Researcher: The target is the Death on curing protein from Polynucleobacter: MHFHLLDESDLVEIHDSVIGSHELQGLAVDKSLSGVLARLQNRINYGLMNDVFQYAACAGIFIAKAHCFNDANKRTAAAVVHLILLTHNYSPNFDNNDLGKWIVLVVNDALDEGQFAEFLRQTC

The starting design is a 67-residue minibinder: SAEEERKEREALEIIKAGVDEYKEEREKNGKVNPFKAIAKIMKPLKKMGGFTHPQLVKFYAIILRLI

Folding the sequences together gives this model.
């Protein structure tokens, strides 16, 4: 299975594009993106991802829950999920209410990674 | 190179046209799904071919910033 991997500059660029000028910019104190990316890479290395939907779901969950940014963590997670699907040749048919709702449920542990991946799969 | 610059310029023109169309539809209709609009703009960029993954991420971020 081949995935197009994200790096730190990708995450920063997406975050800068979704955050409002009135919000608290940048990384939170004592946070780094390298940890989130390392955990995502470990999931891939251990063969724990069977398709791009599991990859997108895992990336979205890690970004949303790690709180590496001061603001816009859930919006960044949503944009990254959408980007991953688009760059792996899928055309998702969800709206921003659907994806935002799913991200909130995941953050609150009301939706697990497998269920999130299945929702993404059903919308492609 | 000159070819890479030409392709990037063409990509930015596609993005501008798609964003303008989205904004026009939003102004007329009020309810436009931004994810579907972004996907519609990204499709021809991927069809052109020859863009690396970082370049596609950059185009996606530009679209996000403009809509």
């Amino acid at each position: 299975m081949h995935f197009h991997l994200l790096d730190e500059s990708d995450l920063v660029e997406i975050h800068d594009s979704v955050i409002g000028s009135h919000e608290l910019q940048g990384l939170a104190v004592d946070k780094s993106l390298s940890g989130v990316l390392a955990r995502l890479q470990n999931r891939i290395n251990y063969g724990l991802m069977n398709d791009v939907f599991q990859y997108a779901a895992c990336a979205g969950i890690f970004i949303a829950k790690a709180h590496c940014f001061n603001d816009a963590n859930k919006r960044t997670a949503a944009a990254v999920v959408h980007l991953i699907l688009l760059t792996h040749n899928y055309s998702p048919n969800f709206d921003n209410n659907d994806l935002g709702k799913w991200i909130v449920l995941v953050v609150n542990d009301a939706l697990d990674e497998g269920q999130f991946a299945e929702f993404l799969r059903q919308t492609c | 190179s000159a070819e890479e610059e030409r392709k990037e310029r063409e990509a930015l023109e596609i993005i501008k046209a798609g964003v303008d169309e989205y904004k026009e539809e939003r102004e007329k209709n009020g309810k436009v799904n931004p994810f579907k609009a972004i996907a519609k703009i990204m499709k021809p960029l991927k069809k052109m071919g020859g863009f690396t993954h970082p370049q596609l991420v950059k185009f996606y971020a530009i679209i996000l910033r403009l809509i």

Where do they meet?

Modeller: The binder's second and third helices lie against target helices bearing D10, E13, I14, S17, V18, A79, H82, L83, L86 and T87, reaching out to H4 and the stretch from N89 to L99. All structures and outcomes here are computed, not measured in a lab.

Researcher: With the start as the reference, take K36R/Y60H. Binder K36 hydrogen-bonds to target N93. Y60 lies against I14, A79, H82, L83 and L86, hydrogen-bonding to H82 and the A79 backbone.

Modeller: The mutant is predicted to bind far worse and cannot be placed reliably. Histidine probably lacks tyrosine's reach in this largely hydrophobic pocket, though the mutations are not separated.

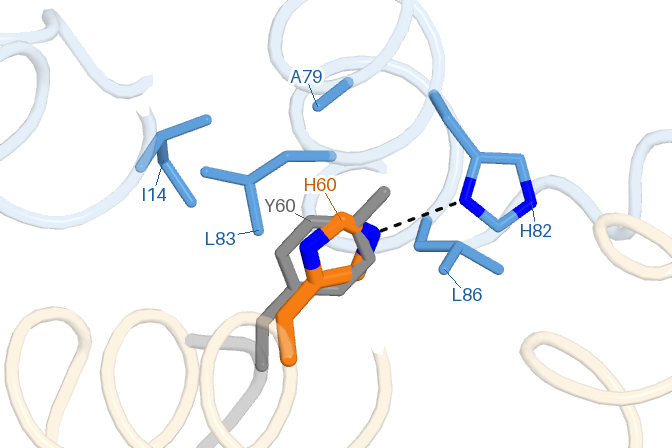
Y60H beside target I14, A79, H82, L83 and L86, with the old side chain gray, the new one orange and target residues blue. Throughout, dashed lines are the polar contacts of just the one model drawn; the description keeps to bonds found in a majority of the models.

Researcher: What about F35M/Y60N/A61G? Binder F35 nestles among target H82, F94, D95, N96 and L99, Y60 fills its pocket, and A61 touches E13 while its backbone hydrogen-bonds to S17.

Modeller: It comes out far behind in the prediction, with no dependable placement. Two aromatic rings disappear and glycine may loosen the third helix; any of these could matter.

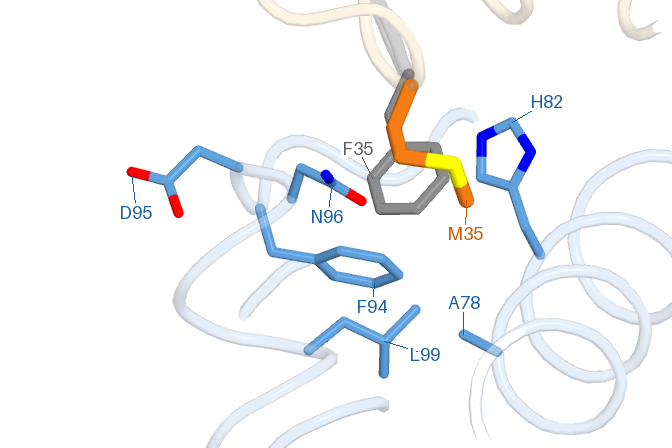
F35M with target A78, H82, F94, D95, N96 and L99.

Researcher: And K58R? That third-helix lysine only grazes target E13.

Modeller: It is computed to be unfavorable. Arginine also just grazes E13, while binder F35 loses contact with target D95. The local contacts offer no explanation.

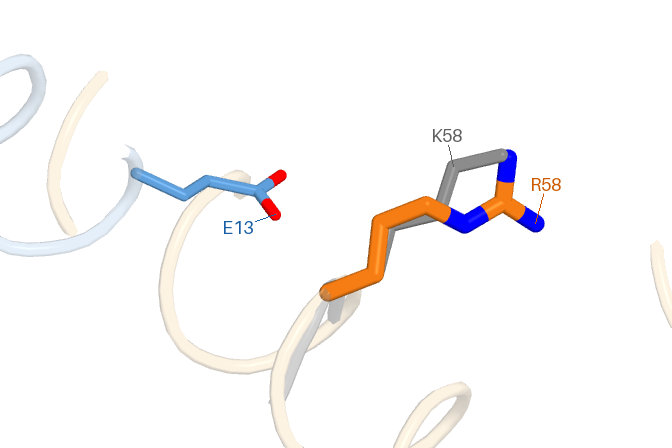
K58R near target E13.

Researcher: Next is A61Y/L64Y. Binder A61 sits against target E13 and S17, and L64 against I14, S17 and V18.

Modeller: The modelled interface deteriorates sharply, leaving no trustworthy arrangement. The helices probably run too close here to admit both tyrosines.

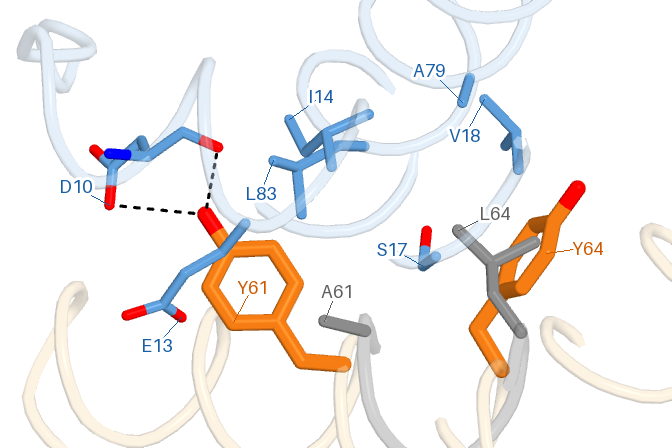
A61Y/L64Y with target D10, E13, I14, S17, V18, A79 and L83.

Researcher: How does F35V/I38M/H53Y fare? Binder F35 occupies the patch around target F94, I38 touches H82, and H53 touches H4 and T87.

Modeller: It is predicted to bind much worse, and its position is uncertain. Valine may leave the phenylalanine's space unfilled, but the other mutations could contribute.

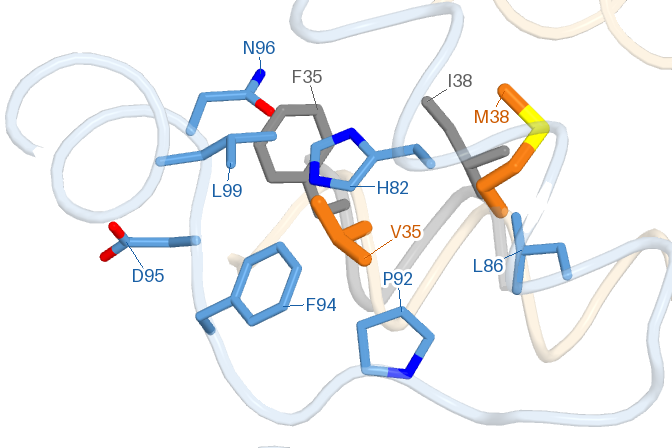
F35V/I38M with target H82, L86, P92, F94, D95, N96 and L99.

Researcher: Consider K46M/K58R. Binder K46 hydrogen-bonds to target N89 and the L86 backbone, and K58 skims E13.

Modeller: This mutant comes out ahead in the prediction and becomes the reference. M46 rests on target T87, and binder M42 and L56 gain contacts with L86 and T87, respectively, although F35 loses D95. R58 still skims E13. Since K58R alone was unfavorable, K46M likely drives the gain, perhaps by replacing a charge with a nonpolar chain beside L86 and T87.

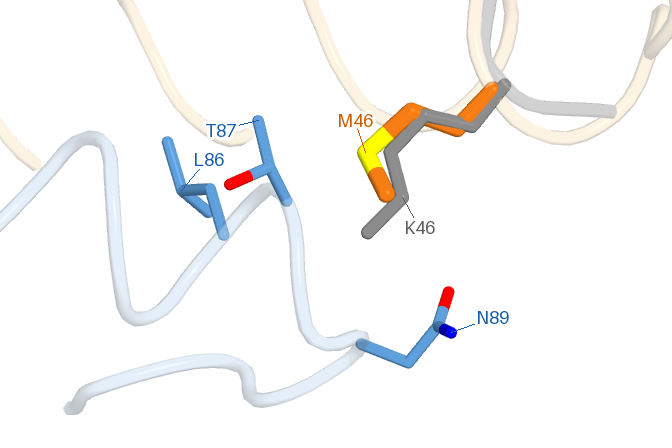
K46M with target L86, T87 and N89.

Researcher: From there, M42Y/H53S? Binder M42 leans on target L86, and H53 on H4 and T87.

Modeller: The prediction is essentially unchanged, so the reference stays. Y42 keeps the L86 contact, while S53 only brushes H4 and L5. Binder V57 gains target I14, but A61 loses its S17 hydrogen bond and L64 loses V18. Gains and losses may cancel.

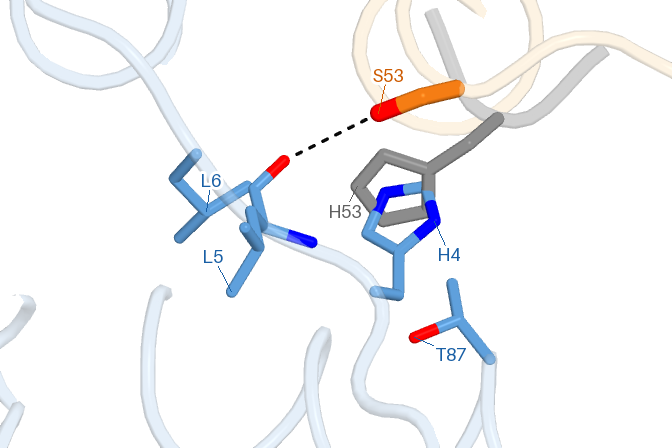
H53S with target H4, L5, L6 and T87.

Researcher: What happens with L56I/R58Y? Binder L56 contacts target T87, and R58 lightly touches E13.

Modeller: The pair is computed to be strongly unfavorable. I56 hardly reaches T87, M46 loses it too, and Y58 only brushes E13. Isoleucine's branching may disturb the packing around T87, and tyrosine removes a positive charge near an acid.

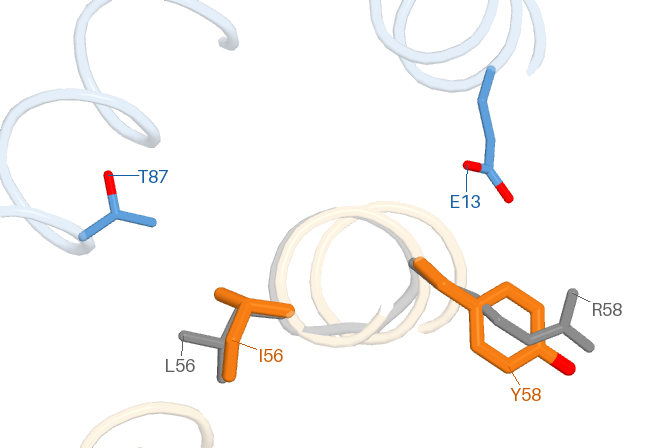
L56I/R58Y with target E13 and T87.

Researcher: Then I62L/R65K/I67M. Binder I62 and I67 have no consistent target contact, and R65 now grazes E13, D16 and S17.

Modeller: The modelled interface improves, making this the reference. L62 and M67 stay clear of the target, and K65 grazes D16 and S17. Binder K43 gains a hydrogen bond to target S91, while the A61 bond to S17 and the L64 contact with V18 are lost. A subtle repositioning is possible, but no single mutation can be credited.

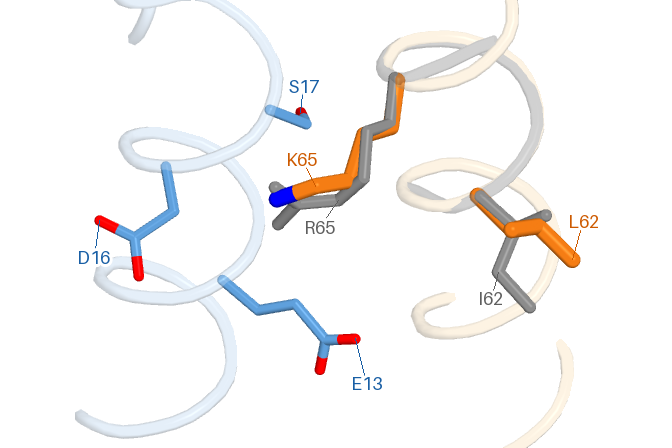
R65K and I62L with target E13, D16 and S17.

Researcher: And Y60H/A61P/L64I? Binder Y60 is in its pocket by target A79 and H82, A61 touches E13, and L64 touches S17.

Modeller: Far behind in the prediction, without a credible bound arrangement. Proline tends to break helices, and the tyrosine is gone again, so there are several plausible causes.

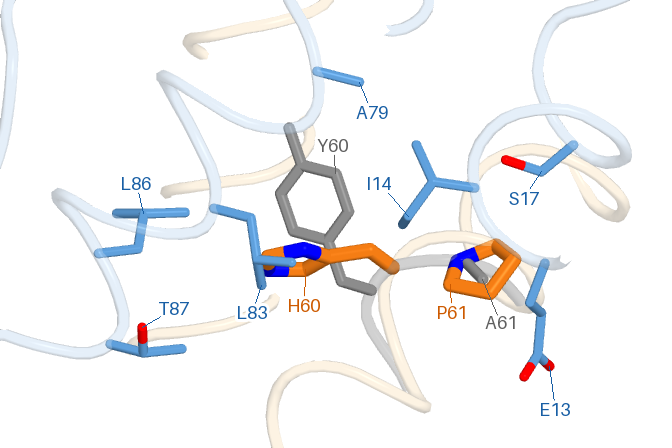
Y60H/A61P laid onto the earlier design's pose, with target E13, I14, S17, A79, L83, L86 and T87.

Researcher: What about A61H alone, replacing the methyl group against target E13?

Modeller: It is predicted to bind far worse, with no settled placement. This isolates position 61 and suggests there is no room for a ring against the target helix.

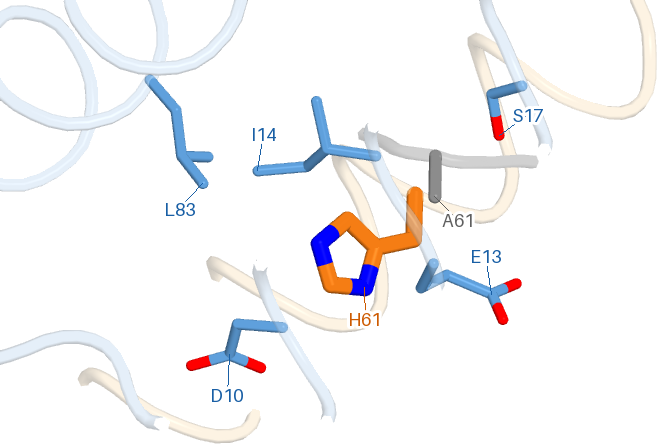
A61H with target D10, E13, I14, S17 and L83.

Researcher: Now H53T, where the binder's histidine meets target H4 and T87.

Modeller: The modelled interface deteriorates. T53 only skims H4, L5 and L6, and binder M46 loses contacts it had with L86 and N89. Threonine may be too short to reach T87, though the neutral result with serine alongside M42Y means size cannot be the whole story.

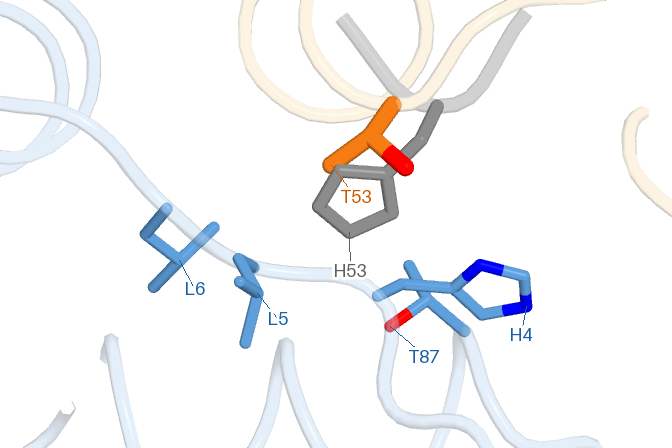
H53T with target H4, L5, L6 and T87.

Researcher: Take E10Q/V57A/K65R. Binder E10, in the first helix, makes no lasting target contact. V57 touches target D10, I14 and L83, and K65 brushes D16 and S17.

Modeller: That is computed to be highly unfavorable. Q10 remains out of contact, and R65 brushes E13, D16 and S17. A57 keeps only D10, while Y60 loses I14 and its A79 hydrogen bond. The smaller residue at 57 probably leaves a gap that unsettles the tyrosine, though it is not tested alone.

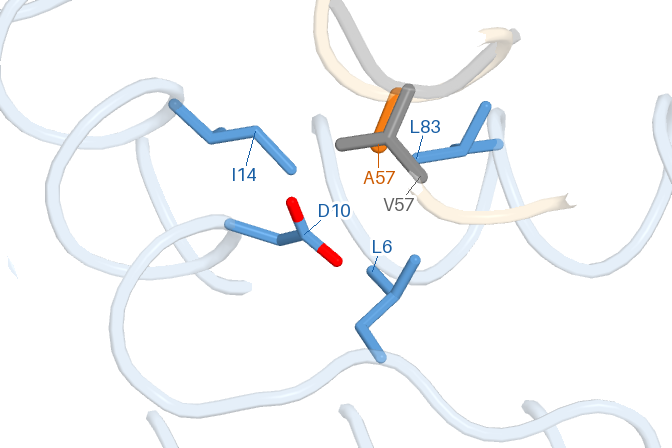
V57A with target L6, D10, I14 and L83.

Researcher: How about K36T/A39W/A61Y? Binder K36 bonds to target N93, A39 just reaches H82 and L86, and A61 touches E13.

Modeller: The mutant comes out well behind in the prediction and has no reliable position. Given A61H, a ring at 61 could be enough to explain this, so little can be said about the other mutations.

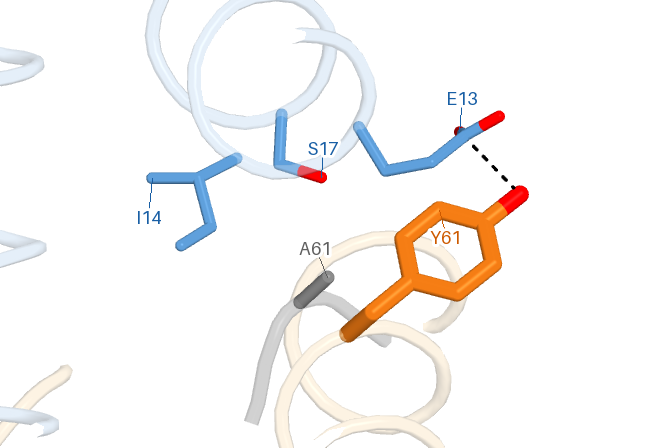
A61Y with target E13, I14 and S17.

Researcher: And H53N, again replacing the ring between target H4 and T87?

Modeller: It is predicted to bind worse. N53 touches and hydrogen-bonds to H4 but no longer contacts T87. Apparently the new bond does not make up for the ring's packing.

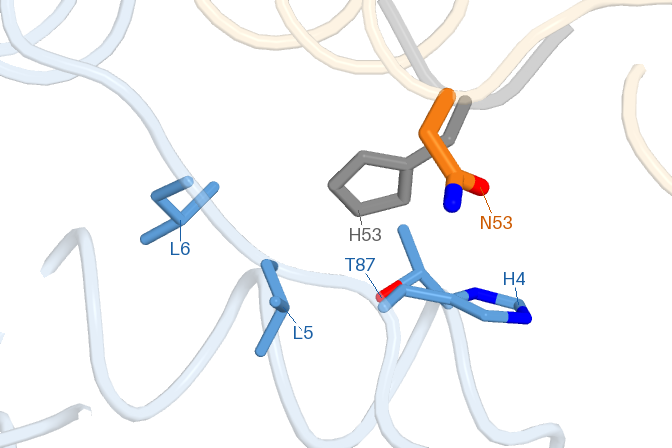
H53N with target H4, L5, L6 and T87.

Researcher: What does K36A do? The binder's lysine hydrogen-bonds to target N93.

Modeller: It is computed to be favorable and becomes the reference. A36 has no persistent target contact, but binder N33, P34 and F35 pick up contacts with target D95, N96 and A78, respectively, while M46 loses N89. Trimming the lysine may let the start of the second helix settle closer.

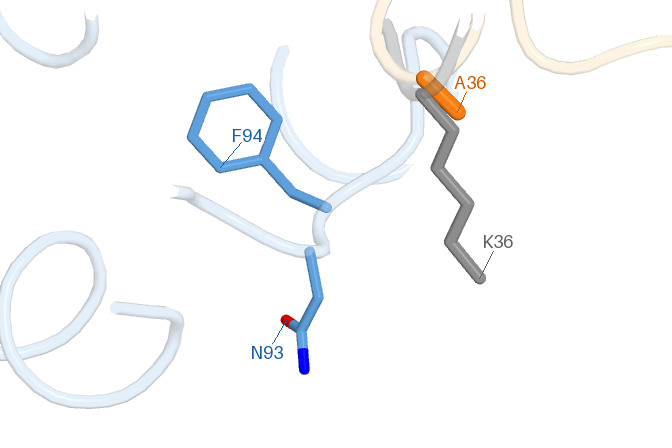
K36A with target N93 and F94.

Researcher: Which design is best overall?

Modeller: That mutant, carrying K36A/K46M/K58R/I62L/R65K/I67M: SAEEERKEREALEIIKAGVDEYKEEREKNGKVNPFAAIAKIMKPLMKMGGFTHPQLVRFYALILKLM

It is predicted to bind far better than the start, with a confidently modelled interface in which R58 now forms salt bridges with target D10 and E13.

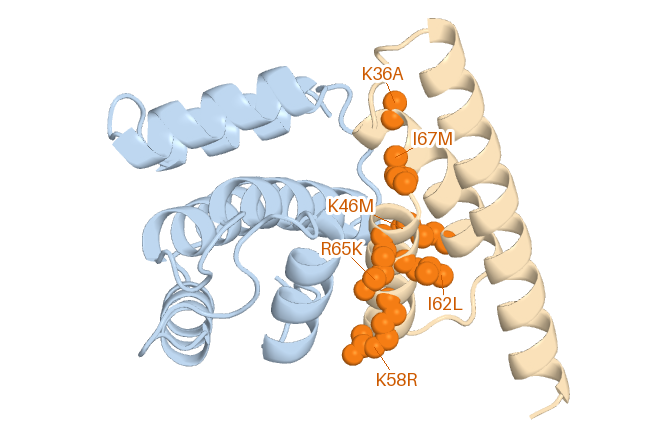
The whole final complex, with the target pale blue, the binder pale orange and side chains that differ from the start as orange spheres.

Researcher: So what does this target want from a binder?

Modeller: The predictions favor aromatic anchors: F35 among target H82, F94 and L99, and Y60 against L83 and L86, bonding to A79 and H82. Both were only replaced alongside other mutations, so their importance is inferred. Around them, the predictions favor nonpolar M46 and L56 by T87, V57 by L83, and L64 by S17 and V18. Histidine suits 53, between H4 and T87, and alanine suits both 36 and 61.

They argue against rings at 61, threonine or asparagine at 53, and probably any shrinking of 35, 57 or 60. Lysine hydrogen bonds at the edge, as at 36 and 46, appear expendable when packing improves nearby.